# Substitutions in a nanobody against a ribosomal protein/NADH dehydrogenase domain-containing protein

The target is a eukaryotic ribosomal protein/NADH dehydrogenase domain-containing protein, or possibly one domain of it.

Target sequence: MSKAAFAGLKTLQELRFHLCQTSKGSEGVRNFLMSSYKNLKAASPTTPVLIREASGIEGKLYARYDYGVEKCVKLEGLDAKEVEKCLRDLVSSAP

Starting nanobody, numbered sequentially along the chain: QLQLVESGGGLVQAGGSMRLSCAASGTGIIKIMGWHRQAPGKQRELVARISDDYTRYDDSVKGRFTISRDNTKNTVYLQMNSLKVEDTAVYYCAALGRDYDYSDDYDYYWGQGTQVTVSS

Structure prediction before any mutation:
């Protein structure tokens, strides 16, 4: 995973992951974070990356941009590669 | 409004082949498209998904089914070979996308489903 893949992180105010600790539907999000969280934080150490775990919730990713703009993508049922694509697309689509 | 329309289902003998098509219409961005199926009395399950240059298949269909996408037409295809009676199900087209007319959020969109029946 290259630095270029997360180049837009510096312009984000926040990334927020929602996931279930145990569900099959959140397995991809859990696997993505397990393998990539360190690299994600290294790409922009000052960008908050929040991980919200709750039993039974759907996997989701929120990106908050300047001026209160927020976008959400559902991650339920995706594998780790699909989750990474969603993150890259969301990070690169700043207003 | 983003809509998905399936076609190509029907009756086929075991060992046969069938191709499903799903066209997306409306204004929006589609990140990932794919197929799920639901057999009678069972939960809807993933069959195959495609994004950019990455494809994913359920183990039960690997080597028999092939998913492909024509981005110029926003259409996804499922080529089903070596069909088995256990492949009998309603097949639903699914897309993770965003409807420009309706929302800034990316969500799942589903077709109405098309019946595939494999006879012995």
């Amino acid at each position: 995973m290259s630095k270029a893949a997360f180049a837009g992180l510096k312009t984000l105010q926040e990334l927020r992951f929602h996931l279930c600790q145990t569900s099959k539907g959140s397995e991809g999000v859990r696997n993505f974070l397990m393998s990539s969280y360190k690299n994600l934080k290294a790409a922009s150490p000052t960008t908050p990356v929040l991980i919200r775990e709750a039993s039974g919730i759907e996997g989701k990713l929120y990106a908050r941009y300047d001026y209160g703009v927020e976008k959400c993508v559902k991650l339920e049922g995706l594998d780790a590669k699909e989750v990474e694509k969603c993150l890259r697309d969301l990070v690169s689509s700043a207003p | 409004q983003l809509q998905l329309v399936e076609s190509g289902g029907g009756l086929v003998q075991a060992g046969g082949s069938m191709r499903l098509s799903c066209a997306a219409s409306g204004t929006g961005i589609i990140k990932i498209m794919g197929w799920h199926r639901q057999a009678p009395g069972k939960q809807r399950e993933l069959v195959a998904r495609i994004s950019d240059d990455y494809t994913r298949y359920d183990d039960s269909v690997k080597g028999r089914f092939t998913i492909s996408r024509d981005n110029t037409k926003n259409t996804v295809y499922l080529q089903m070979n070596s069909l088995k009676v256990e492949d009998t199900a309603v097949y639903y087209c699914a897309a993770l996308g965003r409807d420009y007319d309706y929302s800034d959020d990316y969500d799942y969109y589903w077709g109405q489903g098309t019946q595939v029946t494999v006879s012995s």

None of these binders has been made or assayed; structures and binding effects alike are predictions.

1. The first variant carries R56→S in CDR2. The arginine hydrogen-bonds to the target's G77 backbone, rests against its D79 and forms a salt bridge with its E82. In this variant, predicted recognition of the target is far poorer. No reliable pose emerges, probably because serine lacks the reach and charge to serve this acidic patch. The starting design remains the current lead.

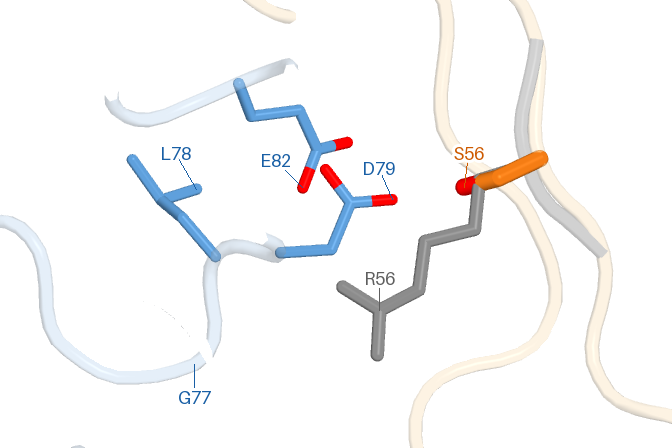
R56→S on the earlier pose, with the old side chain gray, the new one orange and target G77, D79 and E82 blue. The close-ups each come from a single predicted structure, whose polar contacts are dashed; some don't hold up in repeat predictions, and the text doesn't count them.

2. R49→K and R56→N replace two CDR2 arginines, each bonded to the target's G77 backbone and E82 carboxylate. Predicted affinity for the pair: severely compromised. The binder cannot be placed with confidence. Lysine keeps the charge but loses arginine's hydrogen-bonding geometry, while asparagine is short and neutral, so either could be responsible.

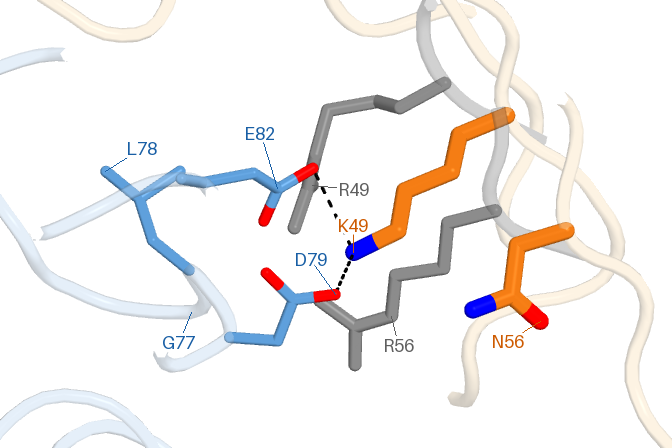
R49→K and R56→N near target G77, D79 and E82.

3. K31→L replaces a CDR1 lysine that forms a salt bridge with target D89. Should the binder carry it, affinity is expected to rise. Leucine lies against target C86 and D89, and binder Y106 gains contact with target L90. Nonpolar packing seems worth more on this helix than the ion pair. This variant becomes the current lead.

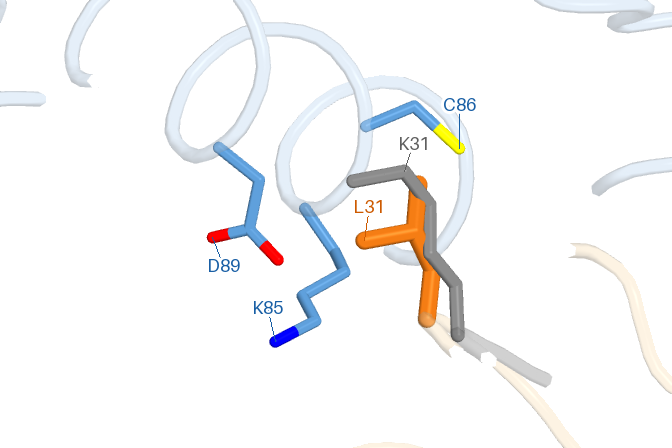
K31→L beside target K85, C86 and D89.

4. R49→E reverses the charge of an arginine that engages target G77 and E82. Here the substitution sharply lowers predicted binding. There is no dependable pose to inspect, but repulsion from target E82 is a likely cause.

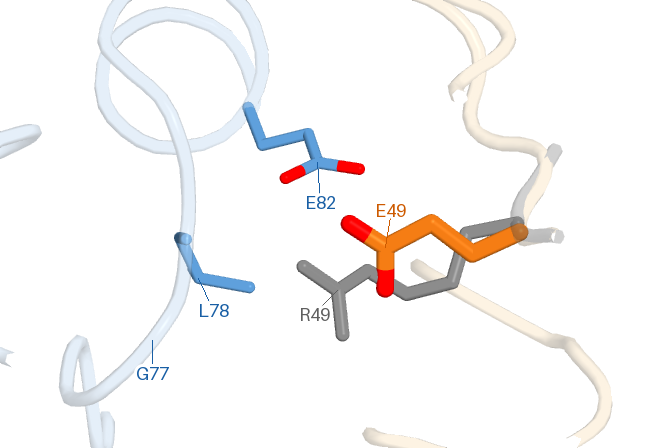
R49→E on the earlier pose, near target G77, L78 and E82.

5. Y102→I and D104→N come together in CDR3. The tyrosine has no lasting target contact, and the aspartate only grazes target E70 and K71. In the prediction, this mutant looks like an improvement. I102 still makes no stable contact, while N104 brushes target V69 through C72. Removing a negative charge near target E70 may help, though neither substitution is tested alone. Both enter the current lead.

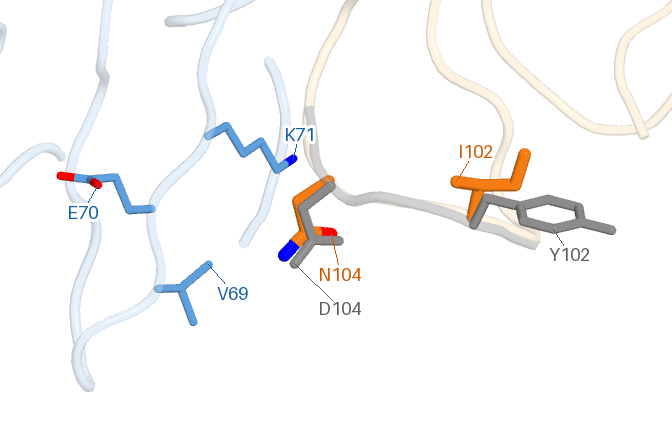
Y102→I and D104→N with target V69, E70 and K71.

6. L31→F is paired with R49→E. The leucine sits against target C86 and D89, and the arginine bonds to target G77 and E82. Summary for the pair: a large predicted setback. No credible pose results. R49→E was already damaging alone, so this says little about phenylalanine at position 31.

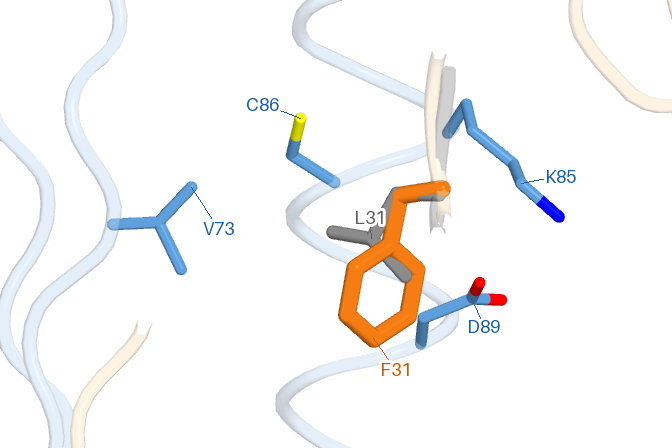
L31→F on the earlier pose, near target V73, C86 and D89.

7. L31→I shifts the branch point of the side chain touching target C86 and D89. In this variant, modelled recognition is essentially intact. Isoleucine keeps both contacts and adds target K85, while binder L96 settles against target V73. The site appears to accept either aliphatic shape, and the current lead keeps leucine.

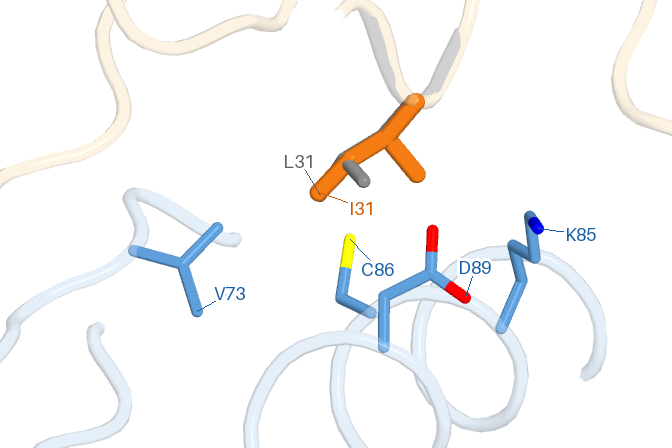
L31→I with target V73, K85, C86 and D89.

8. Y54→S and Y106→F alter two binder tyrosines. Y54 hydrogen-bonds to target D79 and lies along D79, K81 and E82. Y106 pairs its backbone with target C72 and K74 and leans on V73 and L90. Predicted affinity for the pair: badly compromised. The pose is uncertain. Phenylalanine could preserve the ring and backbone bonds, so losing Y54 is the likelier cause, but the effects are not separated.

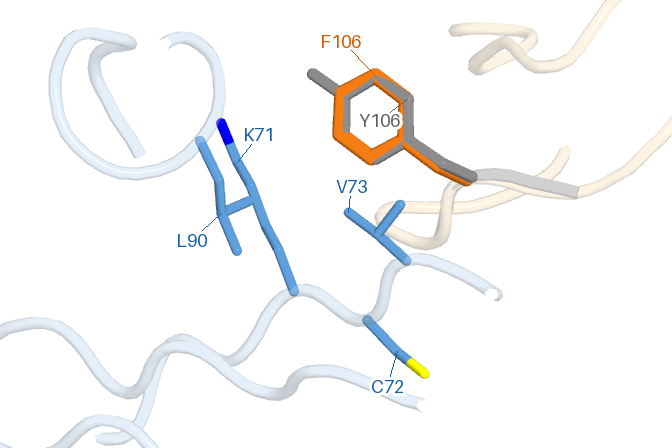
Y106→F near target C72, V73 and L90.

9. L96→W and N104→E change two lightly engaged CDR3 residues. The leucine skims target V73, K74, L78 and C86, and the asparagine borders target V69 through C72. Should the binder carry both, its affinity is predicted to fall steeply. No trustworthy pose is found. Tryptophan may be too bulky, glutamate may repel target E70, or both.

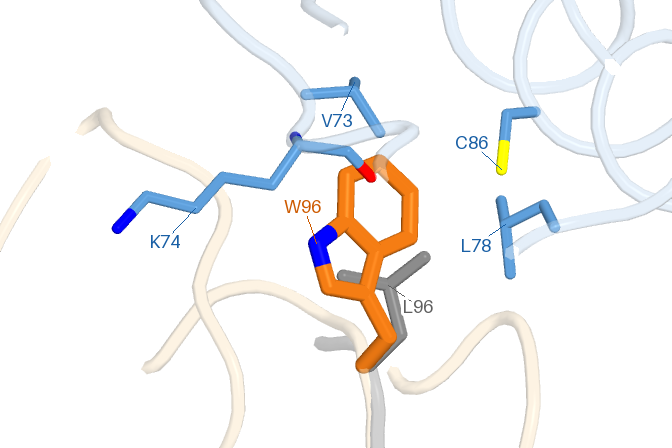
L96→W on the earlier pose, among target V73, K74, L78 and C86.

10. S51→K lengthens a CDR2 residue in slight contact with target E82 and K85. Here the substitution greatly lowers computed binding. The binder finds no convincing placement, perhaps because lysine crowds the interface and brings positive charge close to target K85.

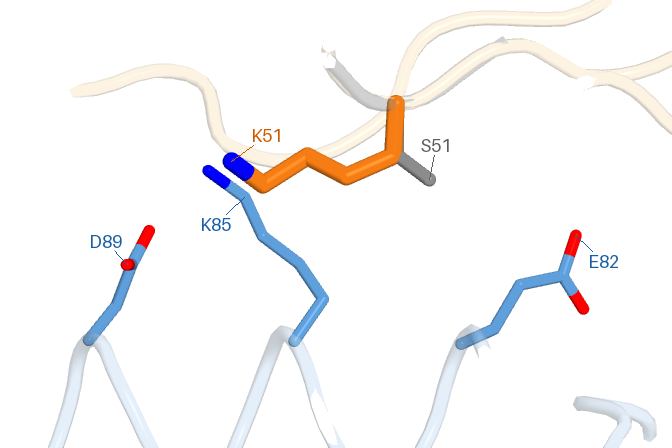
S51→K on the earlier pose, near target E82, K85 and D89.

11. L96→A trims the leucine that lightly touches target V73, K74, L78 and C86. As modelled, this mutant looks like a long step backward. Alanine holds no persistent contact, and binder Y106 loses its backbone hydrogen bond to target K74. Leucine may fill space that supports the neighbouring strand pairing.

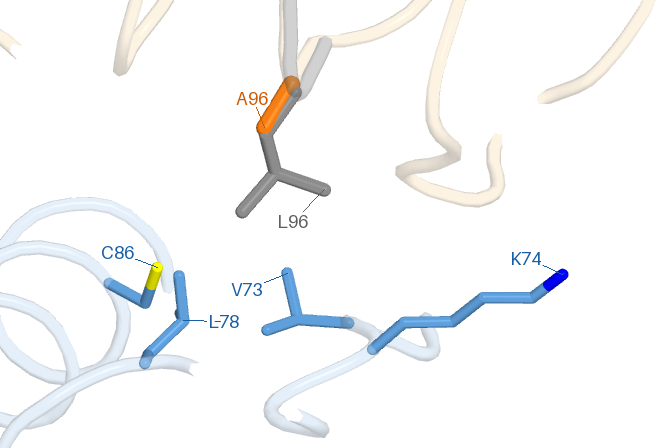
L96→A with target V73, K74, L78 and C86.

12. Y100→V and S103→T change CDR3 residues that have no stable contact with the target. Summary for the pair: a predicted improvement. Neither new residue engages it steadily either. However, binder N104 gains a hydrogen bond to the target's E70 backbone and contact with its K71, while binder D105 loses a bond to the target's C72 backbone. The two β-branched side chains may shift the loop's shape. Both join the current lead.

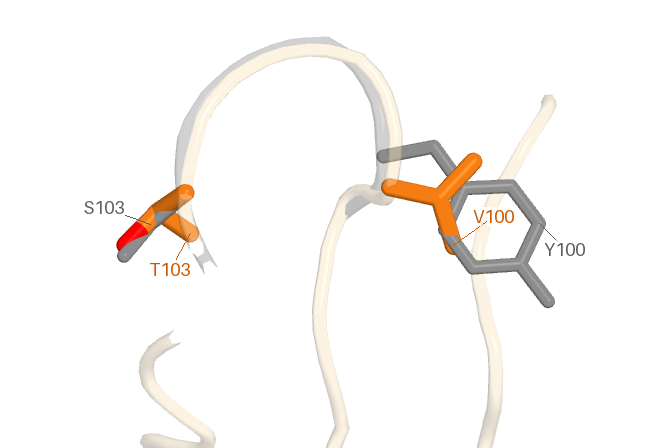
Y100→V and S103→T, with no target residue near enough to draw.

13. Y108→W enlarges a CDR3 ring that, in the current lead, only brushes target K74, E76 and L78. In this variant, predicted recognition is better. Tryptophan just grazes target E76 and L78, while binder D52 gains a salt bridge to target R88. The local contacts do not explain the gain. The substitution is carried forward.

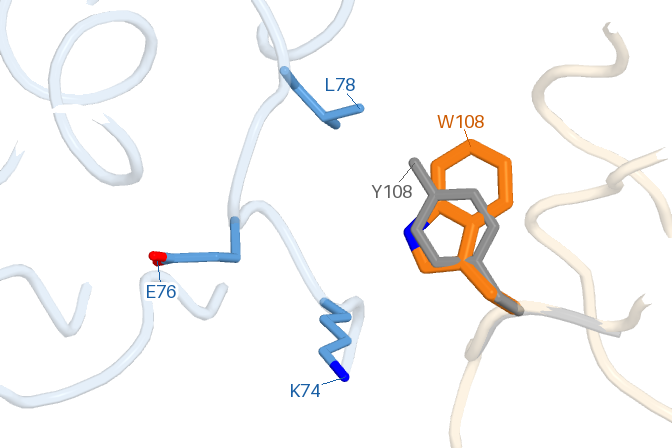
Y108→W beside target K74, E76 and L78.

14. Y106→L removes the ring that meets target V73 and L90, at a position whose backbone pairs with target C72 and K74. Expected affinity: heavily compromised. Leucine retains only the C72 and V73 interactions. Binder I32, D52 and N104 also lose interactions, although R98 and D105 gain some. The ring's reach probably helps hold CDR3 against the target strand.

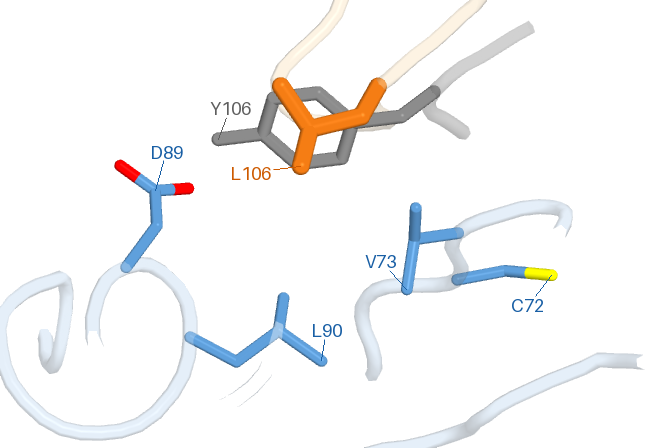
Y106→L with target C72, V73, D89 and L90.

15. S51→Q accompanies R98→D. The serine skims target E82 and K85, and the CDR3 arginine sits near the like charge of target K71. Should the binder carry both, its computed affinity drops sharply. Q51 presses on target K85, D98 has no lasting contact, and binder L31, I32 and D52 lose packing against the helix. Crowding at position 51 would also fit the lysine result, but R98→D may contribute.

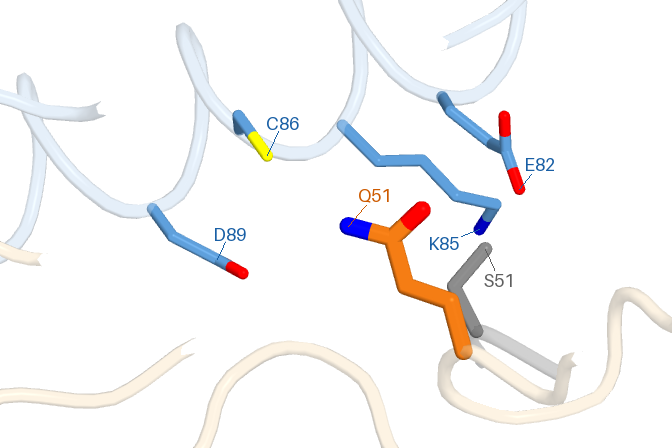
S51→Q near target E82, K85, C86 and D89.

16. L96→Y puts an aromatic ring where leucine loosely meets target V73, K74, L78 and C86. Here the substitution strongly lowers predicted binding. Tyrosine bonds to the target's K74 backbone and touches its C86, and binder Y106 gains a hydrogen bond to target D89. Yet Y106 loses its backbone bond to target K74, binder N104 its bond to target E70, and binder Y54 its packing on target E82. The larger ring seems to displace more valuable interactions.

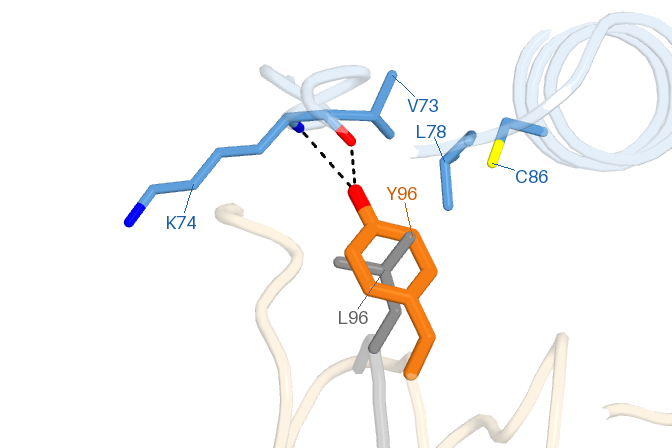
L96→Y among target V73, K74, L78 and C86.

The best design overall is variant 13, which carries K31→L, Y100→V, Y102→I, S103→T, D104→N and Y108→W. It is predicted to bind far better than the starting nanobody, with a confidently modelled interface.

Final sequence: QLQLVESGGGLVQAGGSMRLSCAASGTGIILIMGWHRQAPGKQRELVARISDDYTRYDDSVKGRFTISRDNTKNTVYLQMNSLKVEDTAVYYCAALGRDVDITNDYDWYWGQGTQVTVSS

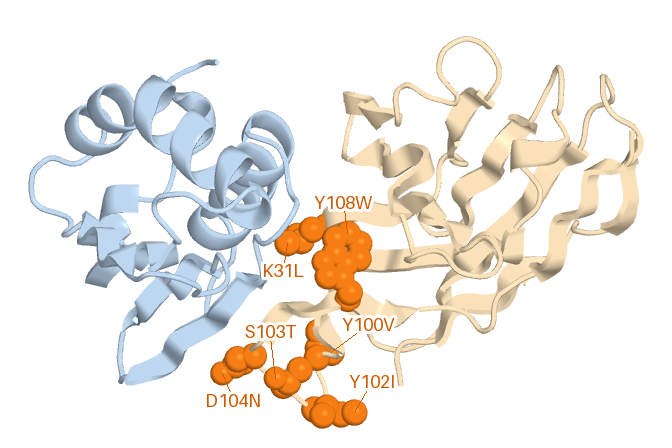
The final complex, with the target pale blue, the binder pale orange and the substituted side chains as orange spheres.

Against this target, the predictions favor binder arginines at 49 and 56 and tyrosine at 54, facing the acidic patch around target D79 and E82. They favor leucine or isoleucine at 31 against the helix, and an aromatic ring at 106, where CDR3 pairs with the target's C72–K74 strand. Binder I32 adds packing, and D52 and D107 supply salt bridges, though none of these is varied. Tryptophan is favored at 108, while neutral N104 and β-branched residues at 100, 102 and 103 are supported only in combination. The predictions argue against stripping positive charge from 49 or 56, enlarging S51, or replacing L96 with something much smaller or bulkier.